# Shaping a Nanobody Interface Against an EfeO-Type Cupredoxin-Like Domain

The starting design is a 125-residue nanobody that lies across several strands and an adjoining loop of its target, an EfeO-type cupredoxin-like domain-containing protein from an Actinomycetota bacterium.

Target sequence: MFFVATRATLNISSTAFDKSRIVIARNGVLTIRNADRKPYVLTIGATPLTVRAKSSASLRLPQKGTFSIVCAKWPSLVATVVVK

Starting nanobody: QVQLQESGGGLVQAGGSLRLSCAASGRTSGILIMGWFRQAPGKEREFVATINWNGGNTYYTDSVKGRFTISRDNAKNTVYLQMNSLKPDDTAVYYCAAVARYRDSSGEPGVKSYWGQGTQVTVSS

Residues are numbered sequentially along each chain, not by an antibody scheme. Every structure described here, and every rise, fall or absence of change in binding, is a computational estimate rather than a measurement.

On the loop side, the nanobody's Ile33 in CDR1 and Thr50 and Tyr59 in CDR2 gather around target Ala72. Framework residue Phe47 meets target Lys73, while Phe37, Val99, Ser113 and Trp115 surround target Pro75. On the strand side, CDR3 supplies Glu108, Pro109 and Val111, which reach target Arg21, Thr66, Ser68, Val78 and Thr80.

Each candidate is made from the best design so far, called the parent, and compared with it. Substitutions are always in the nanobody.

## Around the target's Val70, Ala72 and Pro75

The first candidate combines V99F and R101H in CDR3. Val99 rests against target Val70 and Pro75, whereas Arg101 has no lasting contact. Computed binding goes down sharply, and the candidate cannot be placed reliably on the target. A phenyl ring may be too large for the space valine fills, although the histidine could also contribute.

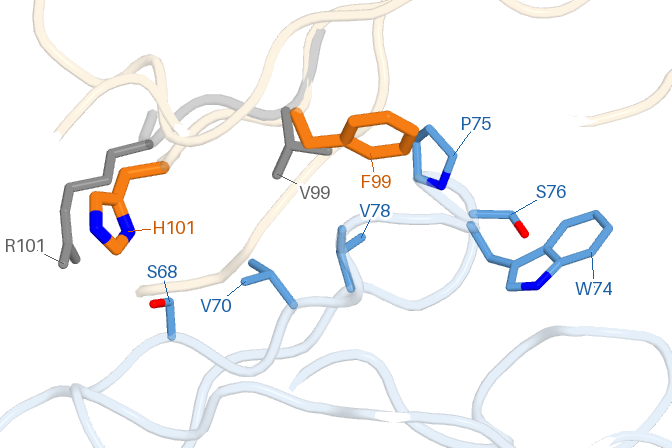
V99F and R101H laid onto the parent's pose near target Val70, Pro75 and Val78, with old side chains in gray, new ones in orange and target residues in blue. The close-ups each come from a single predicted structure, whose polar contacts are dashed; the discussion ignores those that don't recur across predictions.

Next, I33V is paired with Y59F. Ile33 touches target Val70 and Ala72, and Tyr59 also lies against Ala72. The pair brings a large fall in computed binding and leaves no dependable pose. Each substitution removes very little, a methyl group or a hydroxyl, and this candidate alone cannot show which matters.

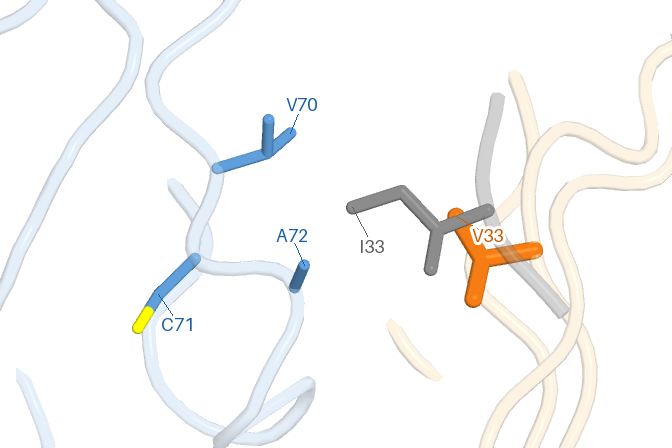
The I33V substitution beside target Val70, Cys71 and Ala72.

I33V is then made by itself, shortening the side chain that spans target Val70 and Ala72. Computed binding again drops steeply, with no reliable placement. Isoleucine's extra carbon probably completes a close hydrophobic fit. Since this substitution is enough to cause the loss, the effect of Y59F remains unknown.

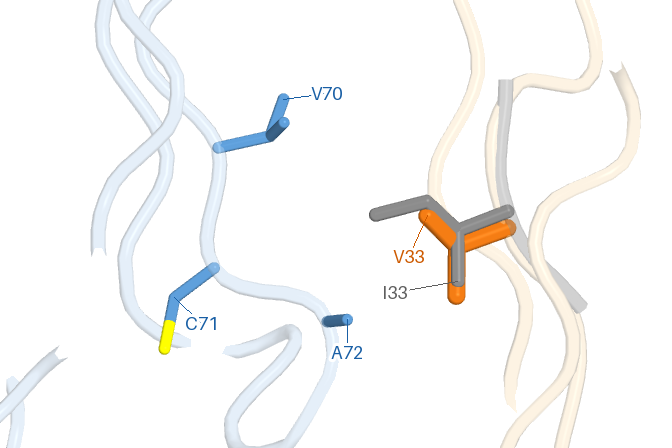
I33V as a single substitution, with target Val70, Cys71 and Ala72.

## CDR3 on the strands, CDR1 and CDR2 beside the loop

E108I and K112I replace two charged CDR3 residues with hydrophobic ones. Glu108 forms a salt bridge with target Arg21, and Lys112 grazes target Val78. Computed binding goes down a long way, and the model finds no convincing complex. Isoleucine is a poor partner for arginine's charged tip, and two new hydrophobic groups might also disturb the shape of CDR3. Neither can be singled out.

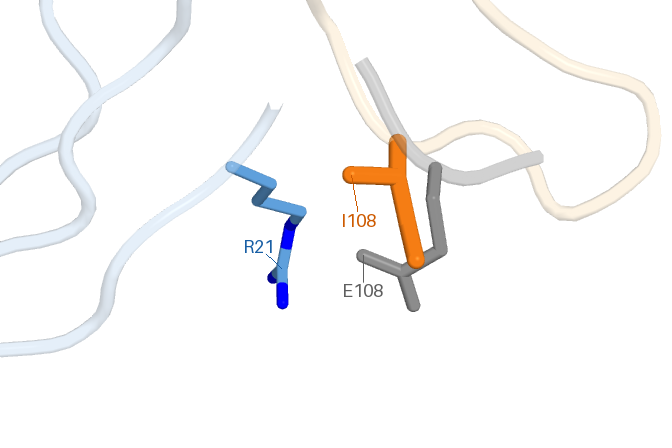
E108I next to target Arg21.

V111S alters a residue whose side chain contacts target Ser68 and Val78 and whose backbone hydrogen-bonds to target Thr80. Computed binding holds about level, so the parent stays. Ser111 keeps the backbone bond and makes a hydrogen bond to target Ser68. The new polar interaction plausibly offsets the lost packing.

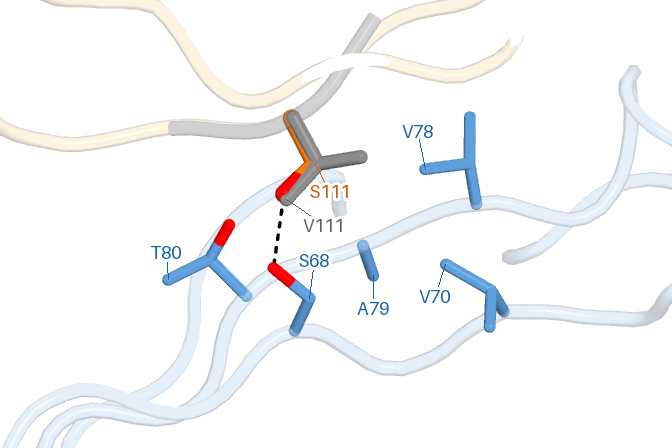
V111S among target Ser68, Val70, Val78 and Thr80.

In P109L, leucine replaces a proline that sits against target Thr66. There is little change in computed binding, and the substitution is not kept. Leu109 makes a backbone hydrogen bond to target Arg21. Elsewhere, Ser113 gains a hydrogen bond to the backbone of target Pro75, while Ile33 loses touch with target Ala72. These gains and losses appear to balance.

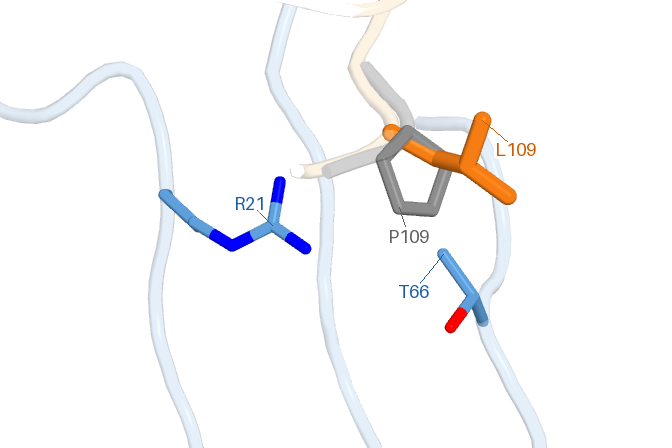
P109L near target Arg21 and Thr66.

The next candidate carries L32R and T50S. Leu32 only brushes target Ser68 and Val70, while Thr50 both touches target Ala72 and hydrogen-bonds to its backbone. Computed binding falls heavily, and no trustworthy pose emerges. Serine retains a hydroxyl but lacks the methyl group that may hold it in position, and arginine brings a charge near a hydrophobic patch. Either could be responsible.

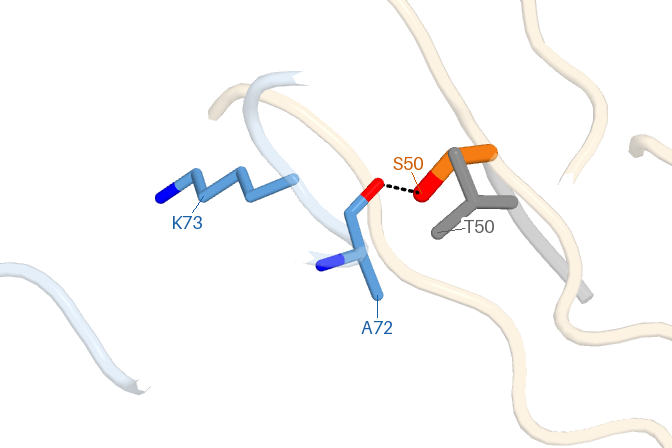
T50S beside target Ala72 and Lys73.

V111W puts a large aromatic ring in place of the valine that contacts target Ser68 and Val78. Computed binding goes up, and this candidate becomes the parent. Trp111 spreads over target Thr66, Phe67, Ser68 and Thr80 and preserves the backbone hydrogen bond to Thr80. Two contacts disappear, Ile33 with target Ala72 and Pro109 with target Thr66. The likely advantage is coverage: a flat indole can lie across this stretch of strands, where valine and serine reach only a small area.

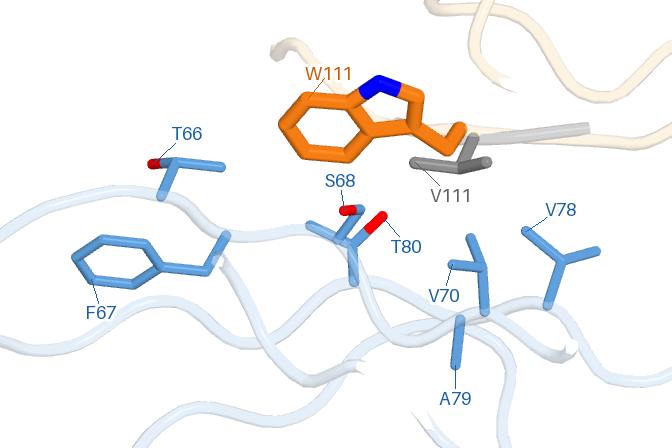
V111W against target Thr66, Phe67, Ser68 and Thr80.

## The target loop and the margins of the site

Y59R and S113R introduce two arginines, replacing the tyrosine at target Ala72 and the serine at target Pro75. A large decrease in computed binding follows, with no well-defined complex. Both sites face small nonpolar residues in a loop that already carries the positive Lys73, so long cationic side chains may fit badly. The pairing leaves their separate effects unresolved.

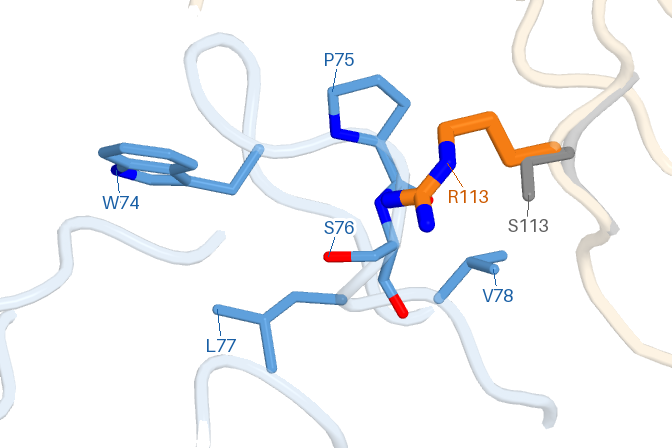
S113R laid onto the parent's pose near target Trp74, Pro75 and Ser76.

N54R changes a CDR2 asparagine that has no steady contact with the target. Computed binding is essentially unmoved, and the parent is retained. Arg54 finds no partner either, which suggests that an added positive charge is tolerated when it stays clear of the interface.

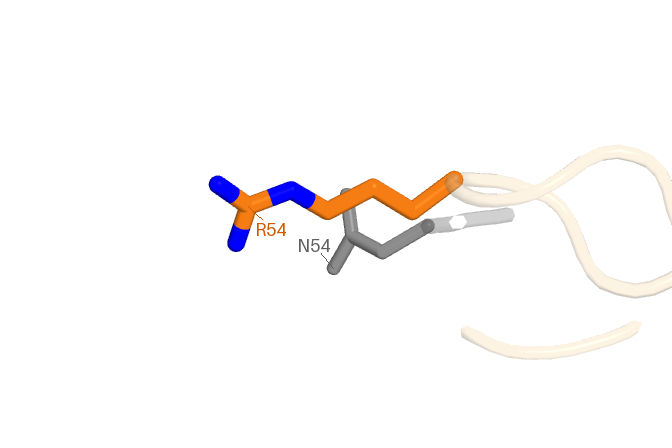
N54R, with no target residue close enough to be drawn.

P109D revisits Pro109, which in the present parent makes a backbone hydrogen bond to target Arg21. Computed binding stays about where it was, and aspartate is not adopted. Asp109 keeps that bond, and neighboring Glu108 adds a packing contact with Arg21. No salt bridge appears from the new carboxylate. An interaction made through the backbone probably explains why such different side chains serve similarly.

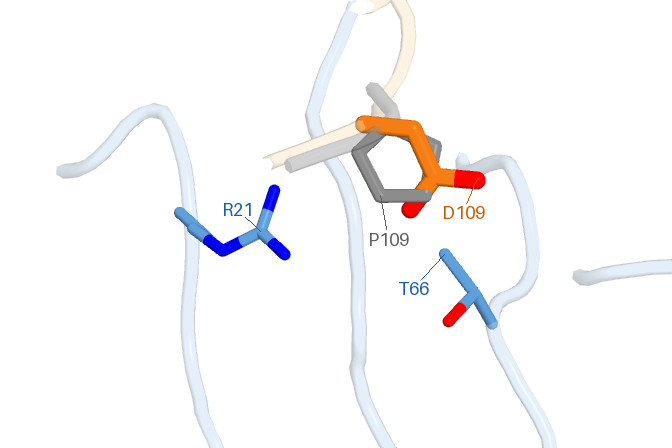
P109D near target Arg21 and Thr66.

V99A and P109S are tested together. Val99 now contacts target Pro75 and Val78, and Pro109 has its backbone bond to target Arg21. Computed binding goes down. Ser109 preserves the bond, but Ala99 makes only glancing contact with Pro75 and Val78, and Ser113 loses its hold on Pro75. Underfilling at position 99 is the likelier cause, given the tolerance seen at 109, though neither substitution is isolated.

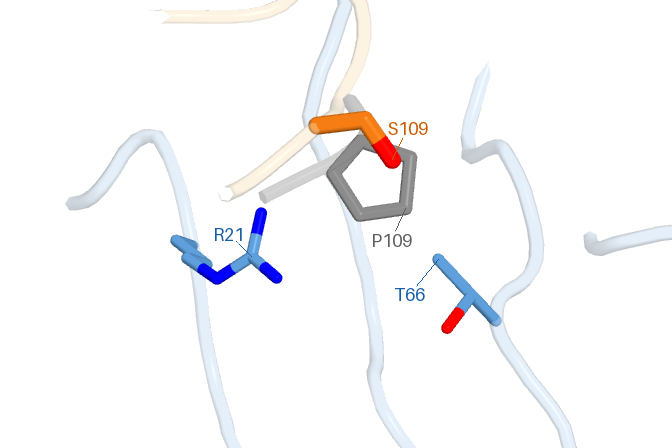
P109S near target Arg21 and Thr66.

Another candidate joins I33L with W111I. Ile33 lies against target Val70, and Trp111 covers target Thr66, Phe67, Ser68 and Thr80. Computed binding plunges, and the pose becomes uncertain. Isoleucine cannot match the indole's area, but the smaller valine and serine both supported a complex at position 111. Suspicion therefore also falls on Leu33, whose different branching may spoil a close fit.

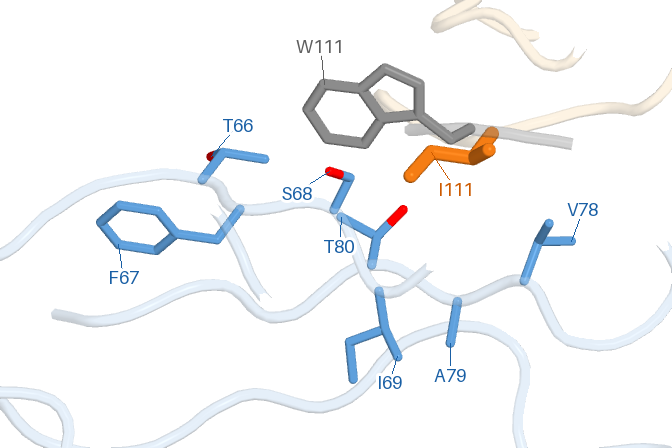
W111I facing target Thr66, Phe67, Ser68 and Thr80.

A97L and G110Q enlarge two small CDR3 residues. Ala97 lightly touches target Pro75, and Gly110 skims target Arg21 and Thr80. The result is much lower computed binding and no credible placement. Leucine may crowd Pro75, or CDR3 may need a backbone conformation that glycine adopts more easily. A light contact need not mean there is room to grow.

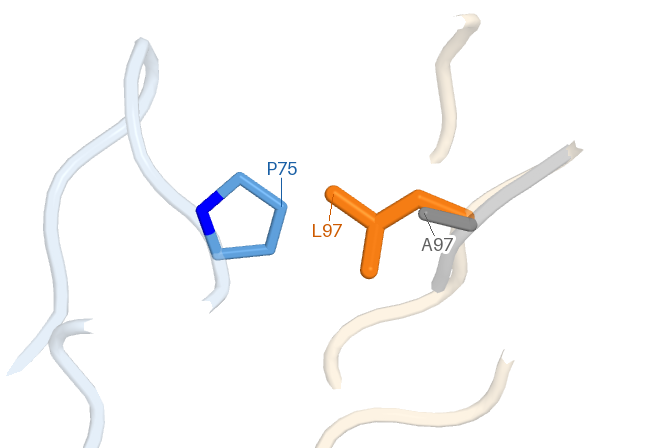
A97L laid onto the parent's pose beside target Pro75.

## CDR2 and the CDR3 segment near the target's Arg21

N52E is combined with P109L. Asn52 in CDR2 only just reaches target Ala72, while Pro109 hydrogen-bonds through its backbone to target Arg21. Computed binding rises, and both substitutions pass into the new parent. Glu52 makes a fuller contact with Ala72, and Leu109 keeps the backbone bond. Ile33 also regains target Ala72, and Phe37 now reaches target Trp74.

Closer packing around the target loop is a plausible explanation. P109L alone was neutral in an earlier parent, which points toward Glu52, but that parent lacked Trp111, so the credit cannot be assigned firmly.

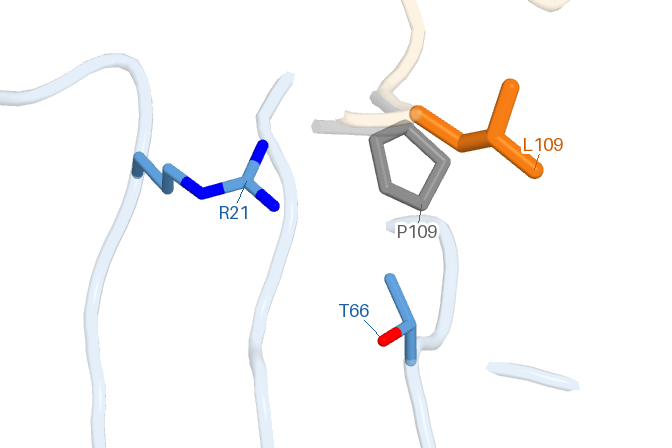
P109L near target Arg21 and Thr66.

E108D shortens by one carbon the side chain that forms the salt bridge with target Arg21. Computed binding shows no clear change, and glutamate stays. Asp108 makes only marginal contact with the arginine, so the intact bridge seems dispensable in this parent, though the retained negative charge may still help. Its loss alone is thus a doubtful explanation for the earlier result with E108I and K112I.

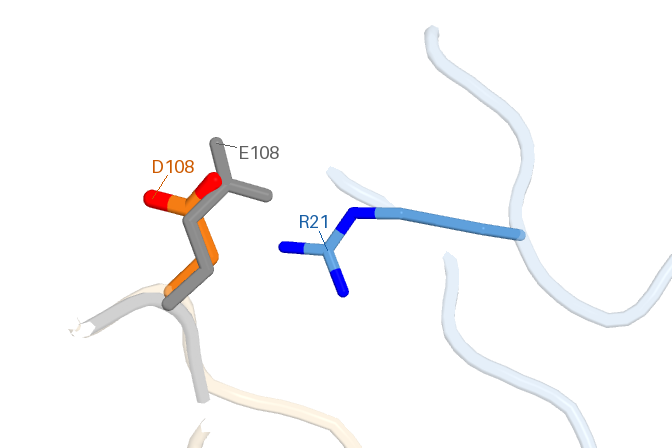
E108D next to target Arg21.

G55N in CDR2 and R101E in CDR3 alter two residues that lack any persistent target contact. Computed binding goes up, and the pair is carried forward. Neither Asn55 nor Glu101 settles against the target, so the contacts do not explain the gain. A more negative nanobody might suit this lysine- and arginine-rich target, or the loops might be better organized, but both ideas are conjecture.

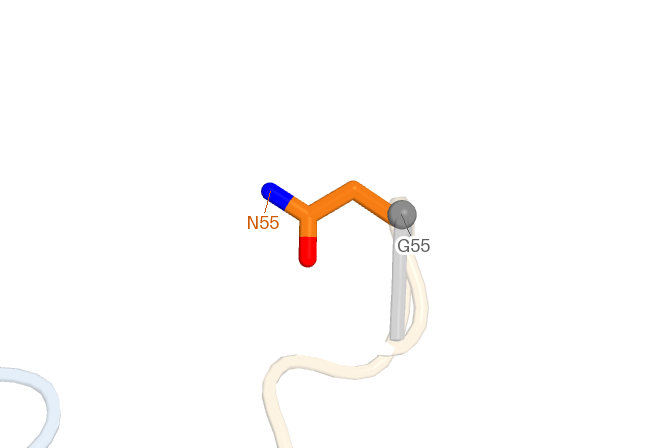
G55N, with no target residue near enough to appear.

Y59R is made alone, removing a ring that in this parent lies against both target Ala72 and Lys73. Computed binding goes down steeply, no secure pose is found, and the parent stands. Arginine probably forfeits the ring's packing while placing a positive charge near the lysine. This substitution could also account for the earlier loss with Y59R and S113R, leaving the effect of S113R unknown.

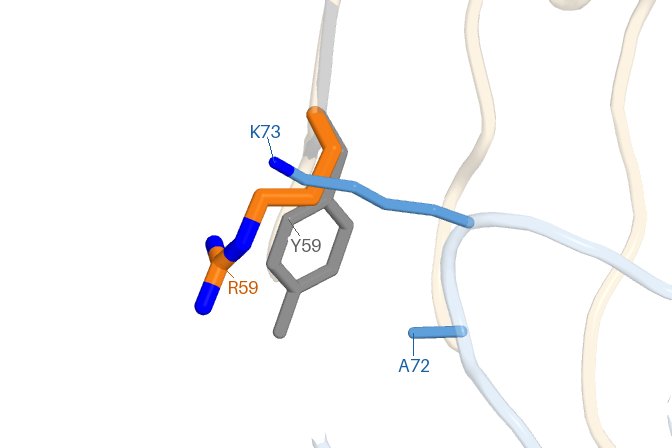
Y59R laid onto the parent's pose beside target Ala72 and Lys73.

## The assembled interface

The best design carries N52E, G55N, R101E, P109L and V111W. Its computed binding is far above that of the starting nanobody, and its interface is predicted with confidence.

Final nanobody: QVQLQESGGGLVQAGGSLRLSCAASGRTSGILIMGWFRQAPGKEREFVATIEWNNGNTYYTDSVKGRFTISRDNAKNTVYLQMNSLKPDDTAVYYCAAVAEYRDSSGELGWKSYWGQGTQVTVSS

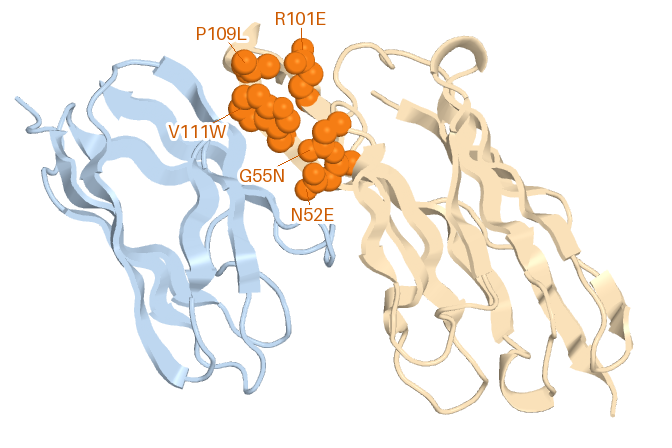
The whole final complex, with the target in pale blue, the nanobody in pale orange and side chains that differ from the start as orange spheres.

Around target Val70, Ala72 and Lys73, the predictions favor closely fitted packing. The nanobody's Ile33 and Tyr59 have the clearest support, since valine at 33 and arginine at 59 each lower computed binding greatly on their own. Thr50 supplies a hydrogen bond to the target backbone, and Glu52 and Phe47 complete the patch. Target Pro75 is enclosed by Phe37, Ala97, Val99 and Ser113. A medium hydrophobic side chain seems best at 99, although the larger and smaller alternatives were tested only in pairs.

On the strands, the predictions favor a broad aromatic side chain at nanobody position 111, covering target Thr66, Phe67, Ser68 and Thr80 while its backbone bonds to Thr80. Near target Arg21 there is more freedom: either acidic residue serves at 108, and position 109 accepts proline, leucine or aspartate. Asn55 and Glu101 are favored as a pair, for reasons that remain unclear. What the predictions argue against is trimming Ile33, putting positive charge in place of Tyr59 and, more tentatively, adding bulk around target Pro75 or at the nanobody's Gly110.